Designing an antibody Fv against a DUF2007 domain-containing protein

The surface covered by this antibody Fv takes in strands, a loop and helical segments of its target, a DUF2007 domain-containing protein from Bacillales.

Target sequence: MGLFRMLFSKYKCLVYTAFGNEKYYKVINNLKEYGVSYETVSIRNPNLNANFARNNDLTQYDIYVKEEDKHKAQQAIHR

Starting design: VH: QVQLVQSGAEVKKPGASVKVSCKAFGYTDDPYHIHWVRQAPGQGLEWVGWILMNQGITNYAQKFQGRVTMTRDTSISTAYMELSRLRSDDTAVYYCARLKGPERRLAIWGQGTMVTVSS VL: DIQMTQSPSSVSASVGDRVTIACRASESISSYLNWYQQRPGKAPQLLIYAASSLESGVPSRFSGSGSGTDFTLTINSLQPEDFATYYCQQAYTSTYTFGGGTKLEIK

A model of the two together, with the target as the first chain:
């Protein structure tokens, strides 16, 4: 998904920010299990030391859902 | 109608710390980033960092690494920025701002908190 | 780590003039460029996002253009309330950067 499509997309509700692929794939797998559609923005992160898990790459993943799905997405992510 | 309301002005001595609060009012039950931006008198805007309120994840500008700590209390929808080992060139207005949308824009700003560091 | 360079640092202009402000990024930021207006004593206000999109409530005399490294903000037919400082800001990376600002003064 490119920036232009995200700007005009229905996927406007940020539900999770992940640093690194392991956390990212865990979250999107949970969303898929709950049948929640999502869009991801991949963002370069020049800082290696976020104050949580060890960084394996510099990628920040911001995960967006439709407004009507936000509570379902939160349930999926936090189960 | 989201609003951001910040704590009042602070006067500090060099070497001290300051903790500024930013309380969100209105529709606040969604995950969101709060950014901190400062402005020294007569100077431009300088990005300090952000915190993601629901996760507590932070990211800081390299200049502030080791001196800034951003925290939050989700029960009162409040973000905090603490800056330690203050020096005179930390004198500035400190703003909080809420990130909006995948365009990653700072659409909603607090009123600013003046922090003065003087001996 | 992306440096944002604004030019000019100040400009004098009259009501009714057309003003153009430039912003250059040290590397490509695609269209992740935002413009803010700051009136004296006030917090910044968002004008333009994603290089060319007008924020809700912003007058149509403001327009933005550019992509990659070179961006412009244009104000057509200046009004008295437009005398302020303007900042560009990259949102391409997780760590944001502002330009140095352009002060627009009445001639």
């Amino acid at each position: 998904m490119g920036l232009f499509r995200m700007l005009f997309s229905k996927y406007k509700c940020l539900v999770y920010t992940a640093f690194g692929n392991e956390k990212y794939y865990k979250v999107i797998n949970n969303l898929k299990e709950y049948g929640v559609s999502y869009e991801t923005v991949s963002i370069r992160n020049p800082n290696l030391n976020a104050n949580f898990a060890r960084n394996n790459d510099l990628t920040q993943y911001d995960i967006y859902v439709k407004e009507e799905d936000k509570h379902k997405a939160q349930q999926a992510i936090h189960r | 109608q989201v609003q951001l309301v910040q704590s009042g002005a602070e006067v500090k001595k060099p070497g001290a710390s300051v903790k500024v609060s930013c309380k969100a009012f209105g529709y606040t039950d969604d995950p969101y980033h709060i950014h901190w931006v400062r402005q020294a008198p007569g100077q431009g805007l300088e990005w300090v960092g952000w915190i993601l309120m629901n996760q507590g994840i932070t990211n800081y500008a390299q200049k502030f690494q080791g001196r800034v700590t951003m925290t939050r209390d989700t029960s009162i929808s409040t973000a905090y920025m603490e800056l330690s080992r203050l020096r005179s060139d930390d004198t500035a207005v400190y703003y909080c701002a809420r990130l909006k949308g995948p365009e990653r824009r700072l659409a909603i700003w607090g009123q600013g908190t003046m922090v003065t560091v003087s001996s | 780590d992306i440096q944002m360079t604004q030019s000019p640092s100040s400009v004098s202009a009259s009501v009714g003039d057309r003003v153009t402000i430039a912003c250059r990024a040290s590397e490509s930021i695609s269209s992740y460029l935002n413009w803010y207006q700051q009136r004296p004593g006030k917090a910044p206000q968002l004008l333009i996002y994603a290089a060319s999109s007008l924020e809700s409530g912003v007058p149509s005399r403001f327009s933005g253009s550019g992509s990659g490294t070179d961006f412009t903000l244009t104000i057509n037919s200046l009004q008295p309330e437009d005398f302020a400082t303007y900042y560009c800001q990259q949102a391409y990376t997780s760590t944001y950067t502002f330009g140095g600002g352009t002060k627009l003064e009445i001639k």

Binder residues carry the prefix VH or VL, and unprefixed residues belong to the target. Numbering runs sequentially along each chain and follows no antibody scheme. Every structure and outcome here comes from a computational model, and none has been confirmed by experiment. Each variant is made from the best design so far, called the reference, and compared with it.

1. What happens when VH P31W in CDR-H1 is paired with VL S94Y in CDR-L3? Prediction: the variant ranks far worse. In the reference, VH P31 rests on L14 and V15, while VL S94 lies against N45 and hydrogen-bonds to Q60 and, backbone to backbone, to R44. The model cannot place the variant reliably. Large rings may crowd these sites, but neither mutation can be blamed alone.

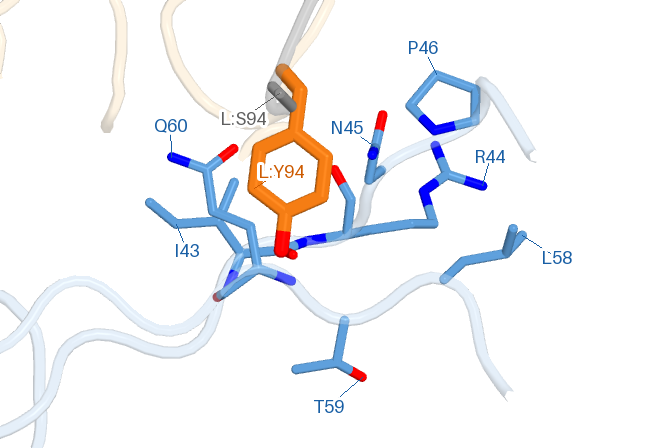
VL S94Y, overlaid on the reference pose, with the old side chain gray, the new one orange and target residues including R44, N45 and Q60 blue. These views use one predicted model apiece and draw its polar contacts as dashes; some don't hold up in repeat predictions, and the text doesn't count them.

2. How does VH Q55Y in CDR-H2 fare? Prediction: it is far less likely to bind, by the model. VH Q55 fits against Y16 and T17 and hydrogen-bonds to the T17 backbone. Tyrosine probably cannot reproduce that bond, though the variant's structure is too uncertain to show this.

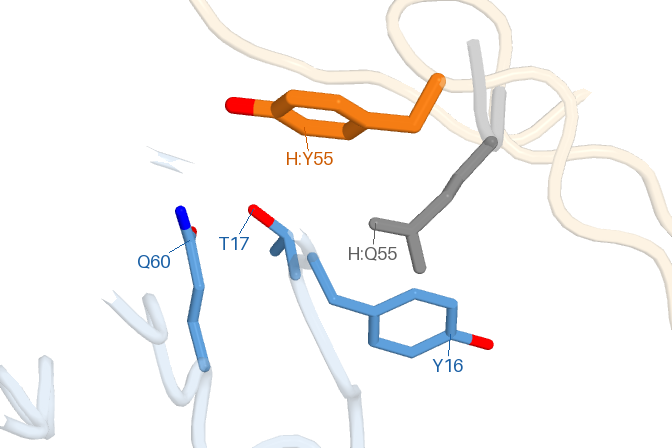
VH Q55Y beside target Y16, T17 and Q60.

3. What does VH P102D do in CDR-H3? Prediction: it gives a far poorer predicted binder. The proline nestles against M6 and Y64, and no dependable complex emerges with aspartate. A charge is probably costly against these largely nonpolar side chains, and the loop may also miss proline's rigidity.

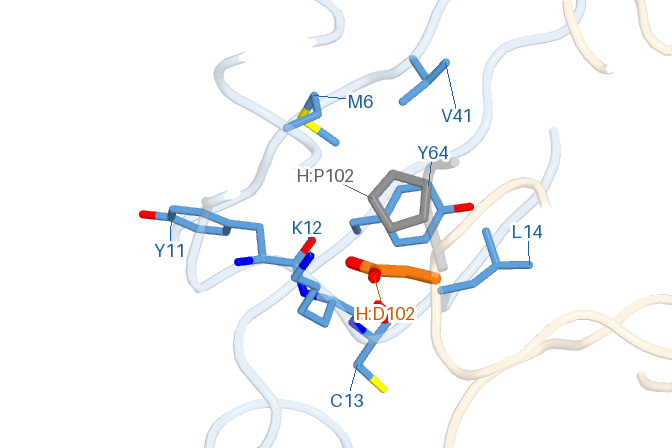
VH P102D, overlaid on the reference pose, near target M6, K12 and Y64.

4. What follows from VH K100E in CDR-H3 with VL S30D in CDR-L1? Prediction: the variant ranks better and becomes the reference. Neither position holds a lasting contact before or after, although VL T93 now touches R44. Added negative charge may suit a target rich in lysine and arginine, but the contacts neither explain the gain nor separate the mutations.

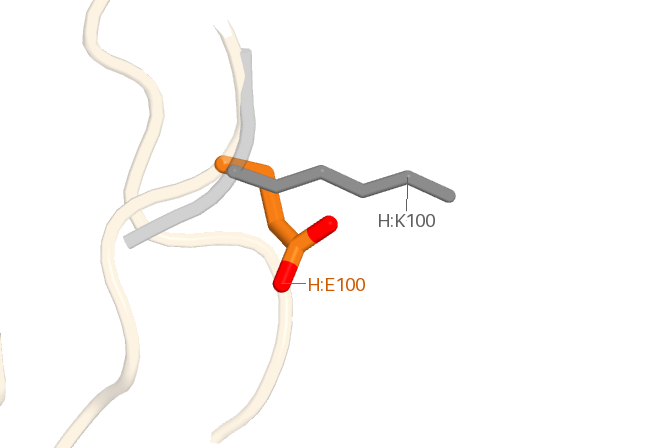
VH K100E, with no target residue close enough to draw.

5. How do VH R104W in CDR-H3 and VL S31A in CDR-L1 perform together? Prediction: the pair ranks far worse. VH R104 leans on I43 and VL S31 only grazes L3, while the variant has no trustworthy placement. Exchanging the flexible arginine for a rigid ring is the likelier cause, though it is not tested alone.

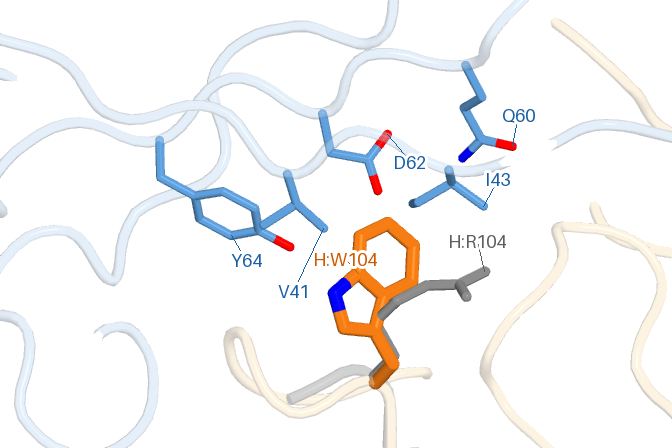
VH R104W, overlaid on the reference pose, near target I43, D62 and Y64.

6. What is the effect of VH I57R in CDR-H2? Prediction: by the model, the variant is less likely to bind. Both side chains meet F19, so no lost contact accounts for the result. Compact, nonpolar isoleucine may simply suit that ring better than charged arginine does.

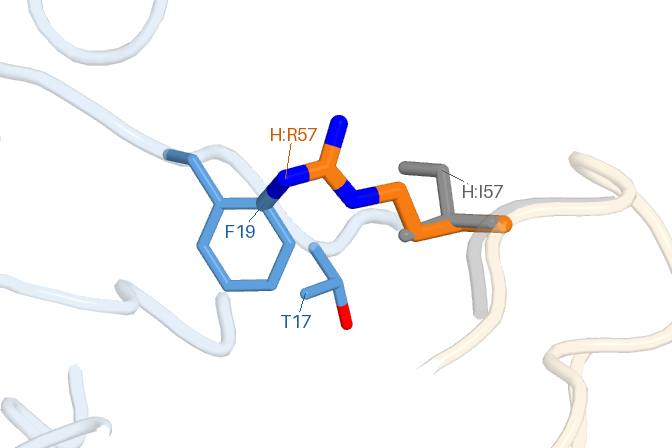
VH I57R beside target T17 and F19.

7. Where does VH E103L in CDR-H3 leave the design? Prediction: it is a better predicted binder, and the mutation is kept. Glutamate touches L7 and forms a salt bridge with K12, whereas leucine spans L3, M6 and L7, and VL S31 now settles against L3. Covering this hydrophobic helix face appears to outweigh losing both the salt bridge and a hydrogen bond from the VH G101 backbone to Y64.

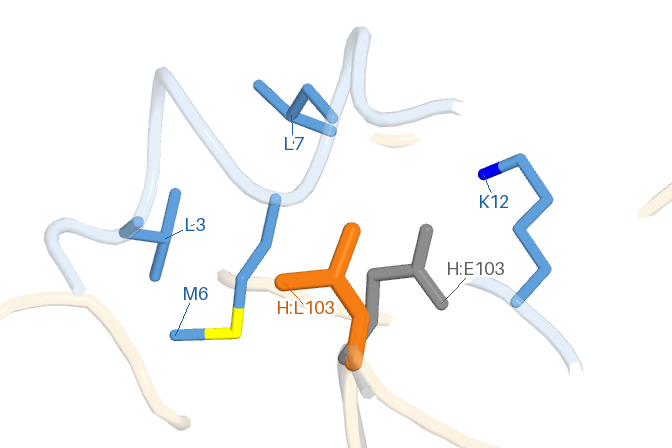
VH E103L with target L3, M6, L7 and K12.

8. What if VH Q55D is combined with VH L103E? Prediction: the combination ranks far worse. Aspartate keeps Y16 but loses T17 and its backbone bond. Glutamate retains only L7, while VL S31 parts from L3 and VL Y32 from M6. Both the strand and the helix lose contact, so each mutation may contribute.

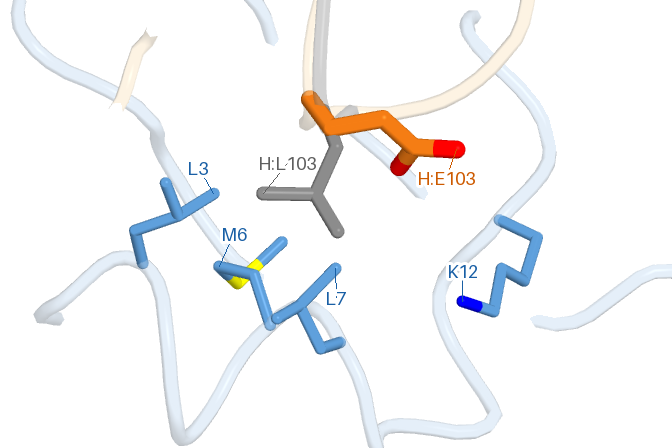
VH L103E with target L3, M6, L7 and K12.

9. How does VH L103E fare alongside VL T95S in CDR-L3? Prediction: this is a far poorer predicted binder. Serine preserves threonine's contact with P46, but glutamate has no steady hold on the helix. VL S31 and VL Y32 again lose L3 and M6, respectively, and VH N59 loses its hydrogen bond to N45. The missing leucine is the probable main cause, though the serine may add to it.

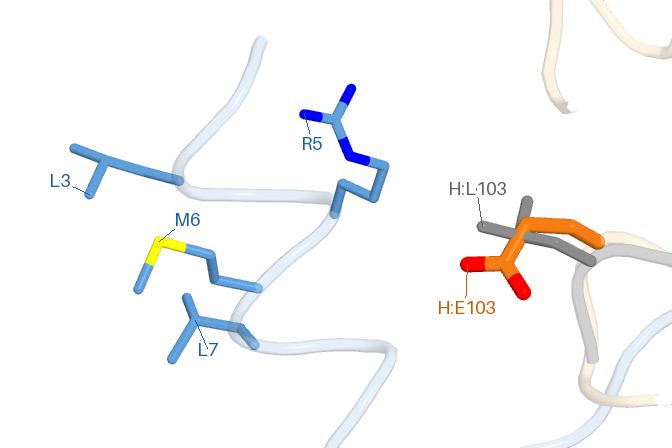
VH L103E with target L3, R5, M6 and L7.

10. What does VH L103D do on its own? Prediction: it ranks worse. Aspartate reaches only L7, and the same VL contacts with L3 and M6 disappear, although VL Y49 gains L7. Like glutamate, it seems too polar to cover this patch as leucine does.

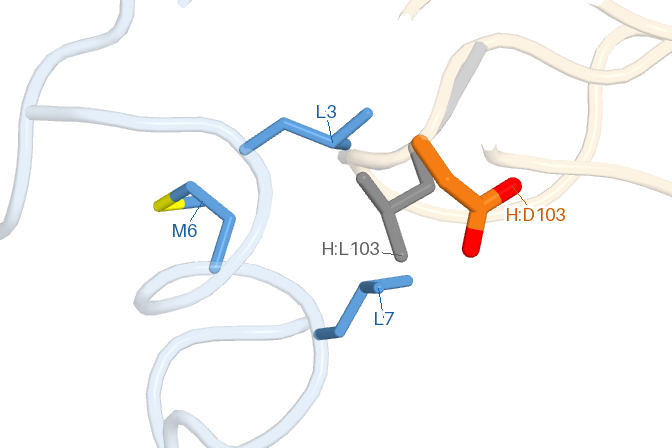
VH L103D beside target L3, M6 and L7.

11. What comes of VH H33Y in CDR-H1? Prediction: the variant is more likely to bind, by the model, and takes over as the reference. Histidine hydrogen-bonds only to T17. Tyrosine keeps that partner, adds bonds to Q60 and D62, and lies against L14 and D62. Its longer reach and hydroxyl apparently suit this partly polar strand surface, even though the bond from VH N59 to N45 is lost.

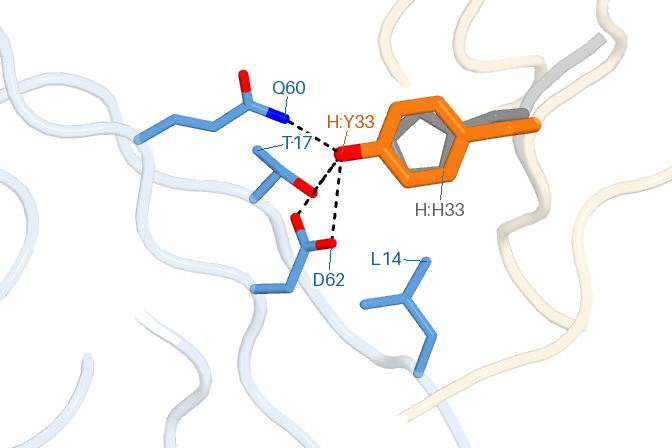
VH H33Y among target L14, T17, Q60 and D62.

12. How does the design respond to VH Q55E? Prediction: it becomes a poorer predicted binder. Glutamate merely brushes Y16 and loses T17. It has nearly the shape of glutamine, but is charged and cannot donate a hydrogen bond, which suggests that the neutral amide matters.

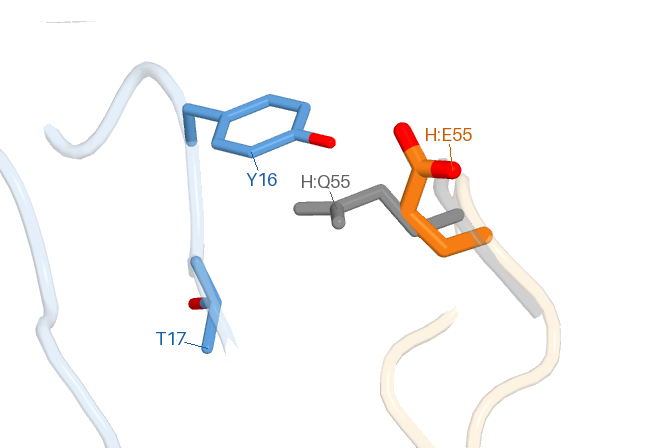
VH Q55E beside target Y16 and T17.

13. What changes with VH Y33F? Prediction: the variant ranks worse. Phenylalanine stays on L14 but gives up the packing against D62 and the hydrogen bonds to T17, Q60 and D62. Since only the hydroxyl is removed, that group probably supplies much of tyrosine's advantage.

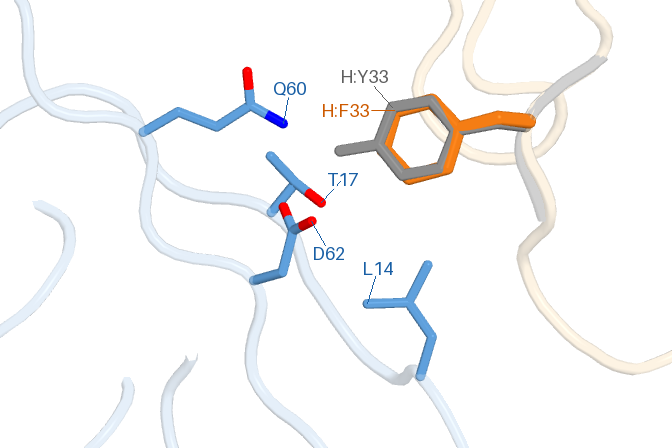
VH Y33F among target L14, T17, Q60 and D62.

14. How does VL Y32I in CDR-L1 compare? Prediction: it ranks about the same, and the reference stays. Tyrosine lies against L3 and M6, while isoleucine makes no lasting contact. This packing seems to add little, perhaps because VH L103 already covers those residues.

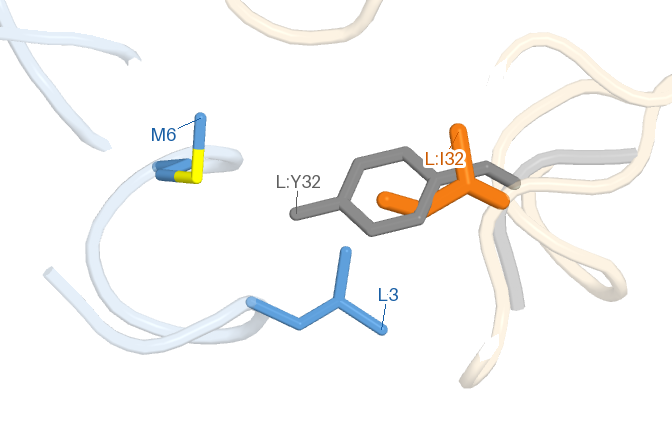
VL Y32I near target L3 and M6.

15. What results from VH L52S in CDR-H2? Prediction: the model rates it less likely to bind. Leucine rests on T17, and the smaller, polar serine loses that contact. A new hydrogen bond from VH N54 to the V15 backbone apparently does not make up for it.

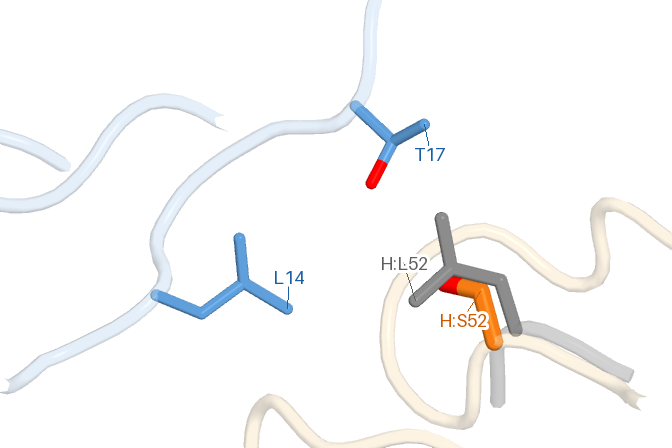
VH L52S near target L14 and T17.

16. Where does VH Q55L stand? Prediction: it ranks worse. Leucine keeps Y16 but loses T17, while VH N59 gains packing against N47. A nonpolar side chain cannot make glutamine's hydrogen bond, and a need for that bond fits every replacement tried here.

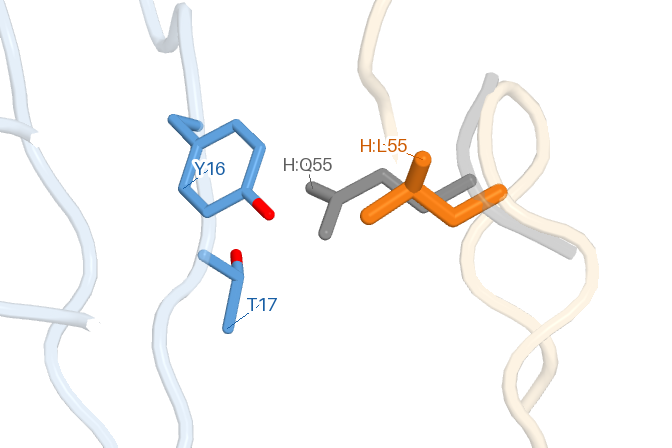
VH Q55L beside target Y16 and T17.

17. What do VH W50L in CDR-H2 and VH P102V in CDR-H3 do together? Prediction: they make a far poorer predicted binder. Leucine loses tryptophan's hold on F19 and Q60, while valine keeps M6, K12 and Y64 but drops M1. VH Y33 no longer packs against D62, and VH L103 and VL Y32 leave M6. New contacts form, from VH N59 to F19 and N45 and from VL Y32 to the L3 backbone, suggesting a shifted interface for which either mutation could be responsible.

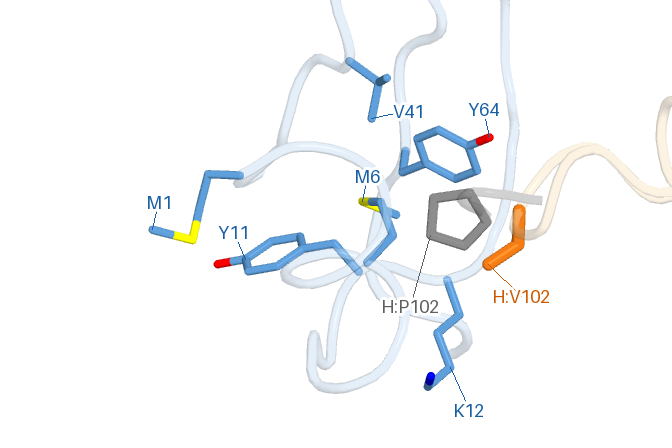
VH P102V near target M1, M6, K12 and Y64.

18. What is the effect of VL Y32F? Prediction: the variant is about as likely to bind, by the model, and is not adopted. Phenylalanine keeps M6 and loses L3. Together with the isoleucine result, this suggests a tolerant position.

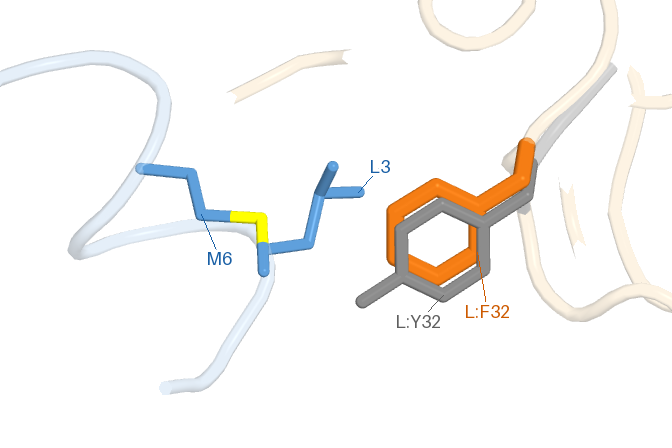
VL Y32F near target L3 and M6.

The best design is variant 11, which carries VH H33Y, VH K100E, VH E103L and VL S30D. It ranks far better than the start, and its interface is predicted with moderate confidence.

Final design: VH: QVQLVQSGAEVKKPGASVKVSCKAFGYTDDPYYIHWVRQAPGQGLEWVGWILMNQGITNYAQKFQGRVTMTRDTSISTAYMELSRLRSDDTAVYYCARLEGPLRRLAIWGQGTMVTVSS VL: DIQMTQSPSSVSASVGDRVTIACRASESIDSYLNWYQQRPGKAPQLLIYAASSLESGVPSRFSGSGSGTDFTLTINSLQPEDFATYYCQQAYTSTYTFGGGTKLEIK

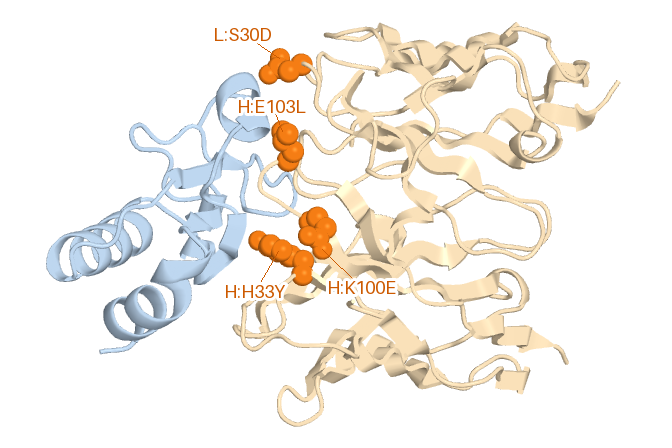
The final complex, with the target pale blue, the binder pale orange and the side chains that differ from the start as orange spheres.

The predictions favor a binder that covers the target's hydrophobic helix face and offers hydrogen bonds to its strands. That means leucine at VH 103 against L3, M6 and L7, tyrosine at VH 33 to reach T17, Q60 and D62, and glutamine at VH 55 for the T17 backbone. Nonpolar VH L52 and VH I57 are preferred against T17 and F19, as is VH P102 against M6 and Y64.

The acidic pair VH E100 and VL D30 is also favored, for reasons the contacts leave open. VH P31, VH W50, VH R104 and VL S94 look worth keeping, though the evidence comes only from paired mutations, while VL 32 accepts isoleucine or phenylalanine. The predictions argue against acidic residues at VH 55, VH 102 and VH 103, tyrosine or leucine at VH 55, arginine at VH 57, serine at VH 52, and loss of the hydroxyl at VH 33.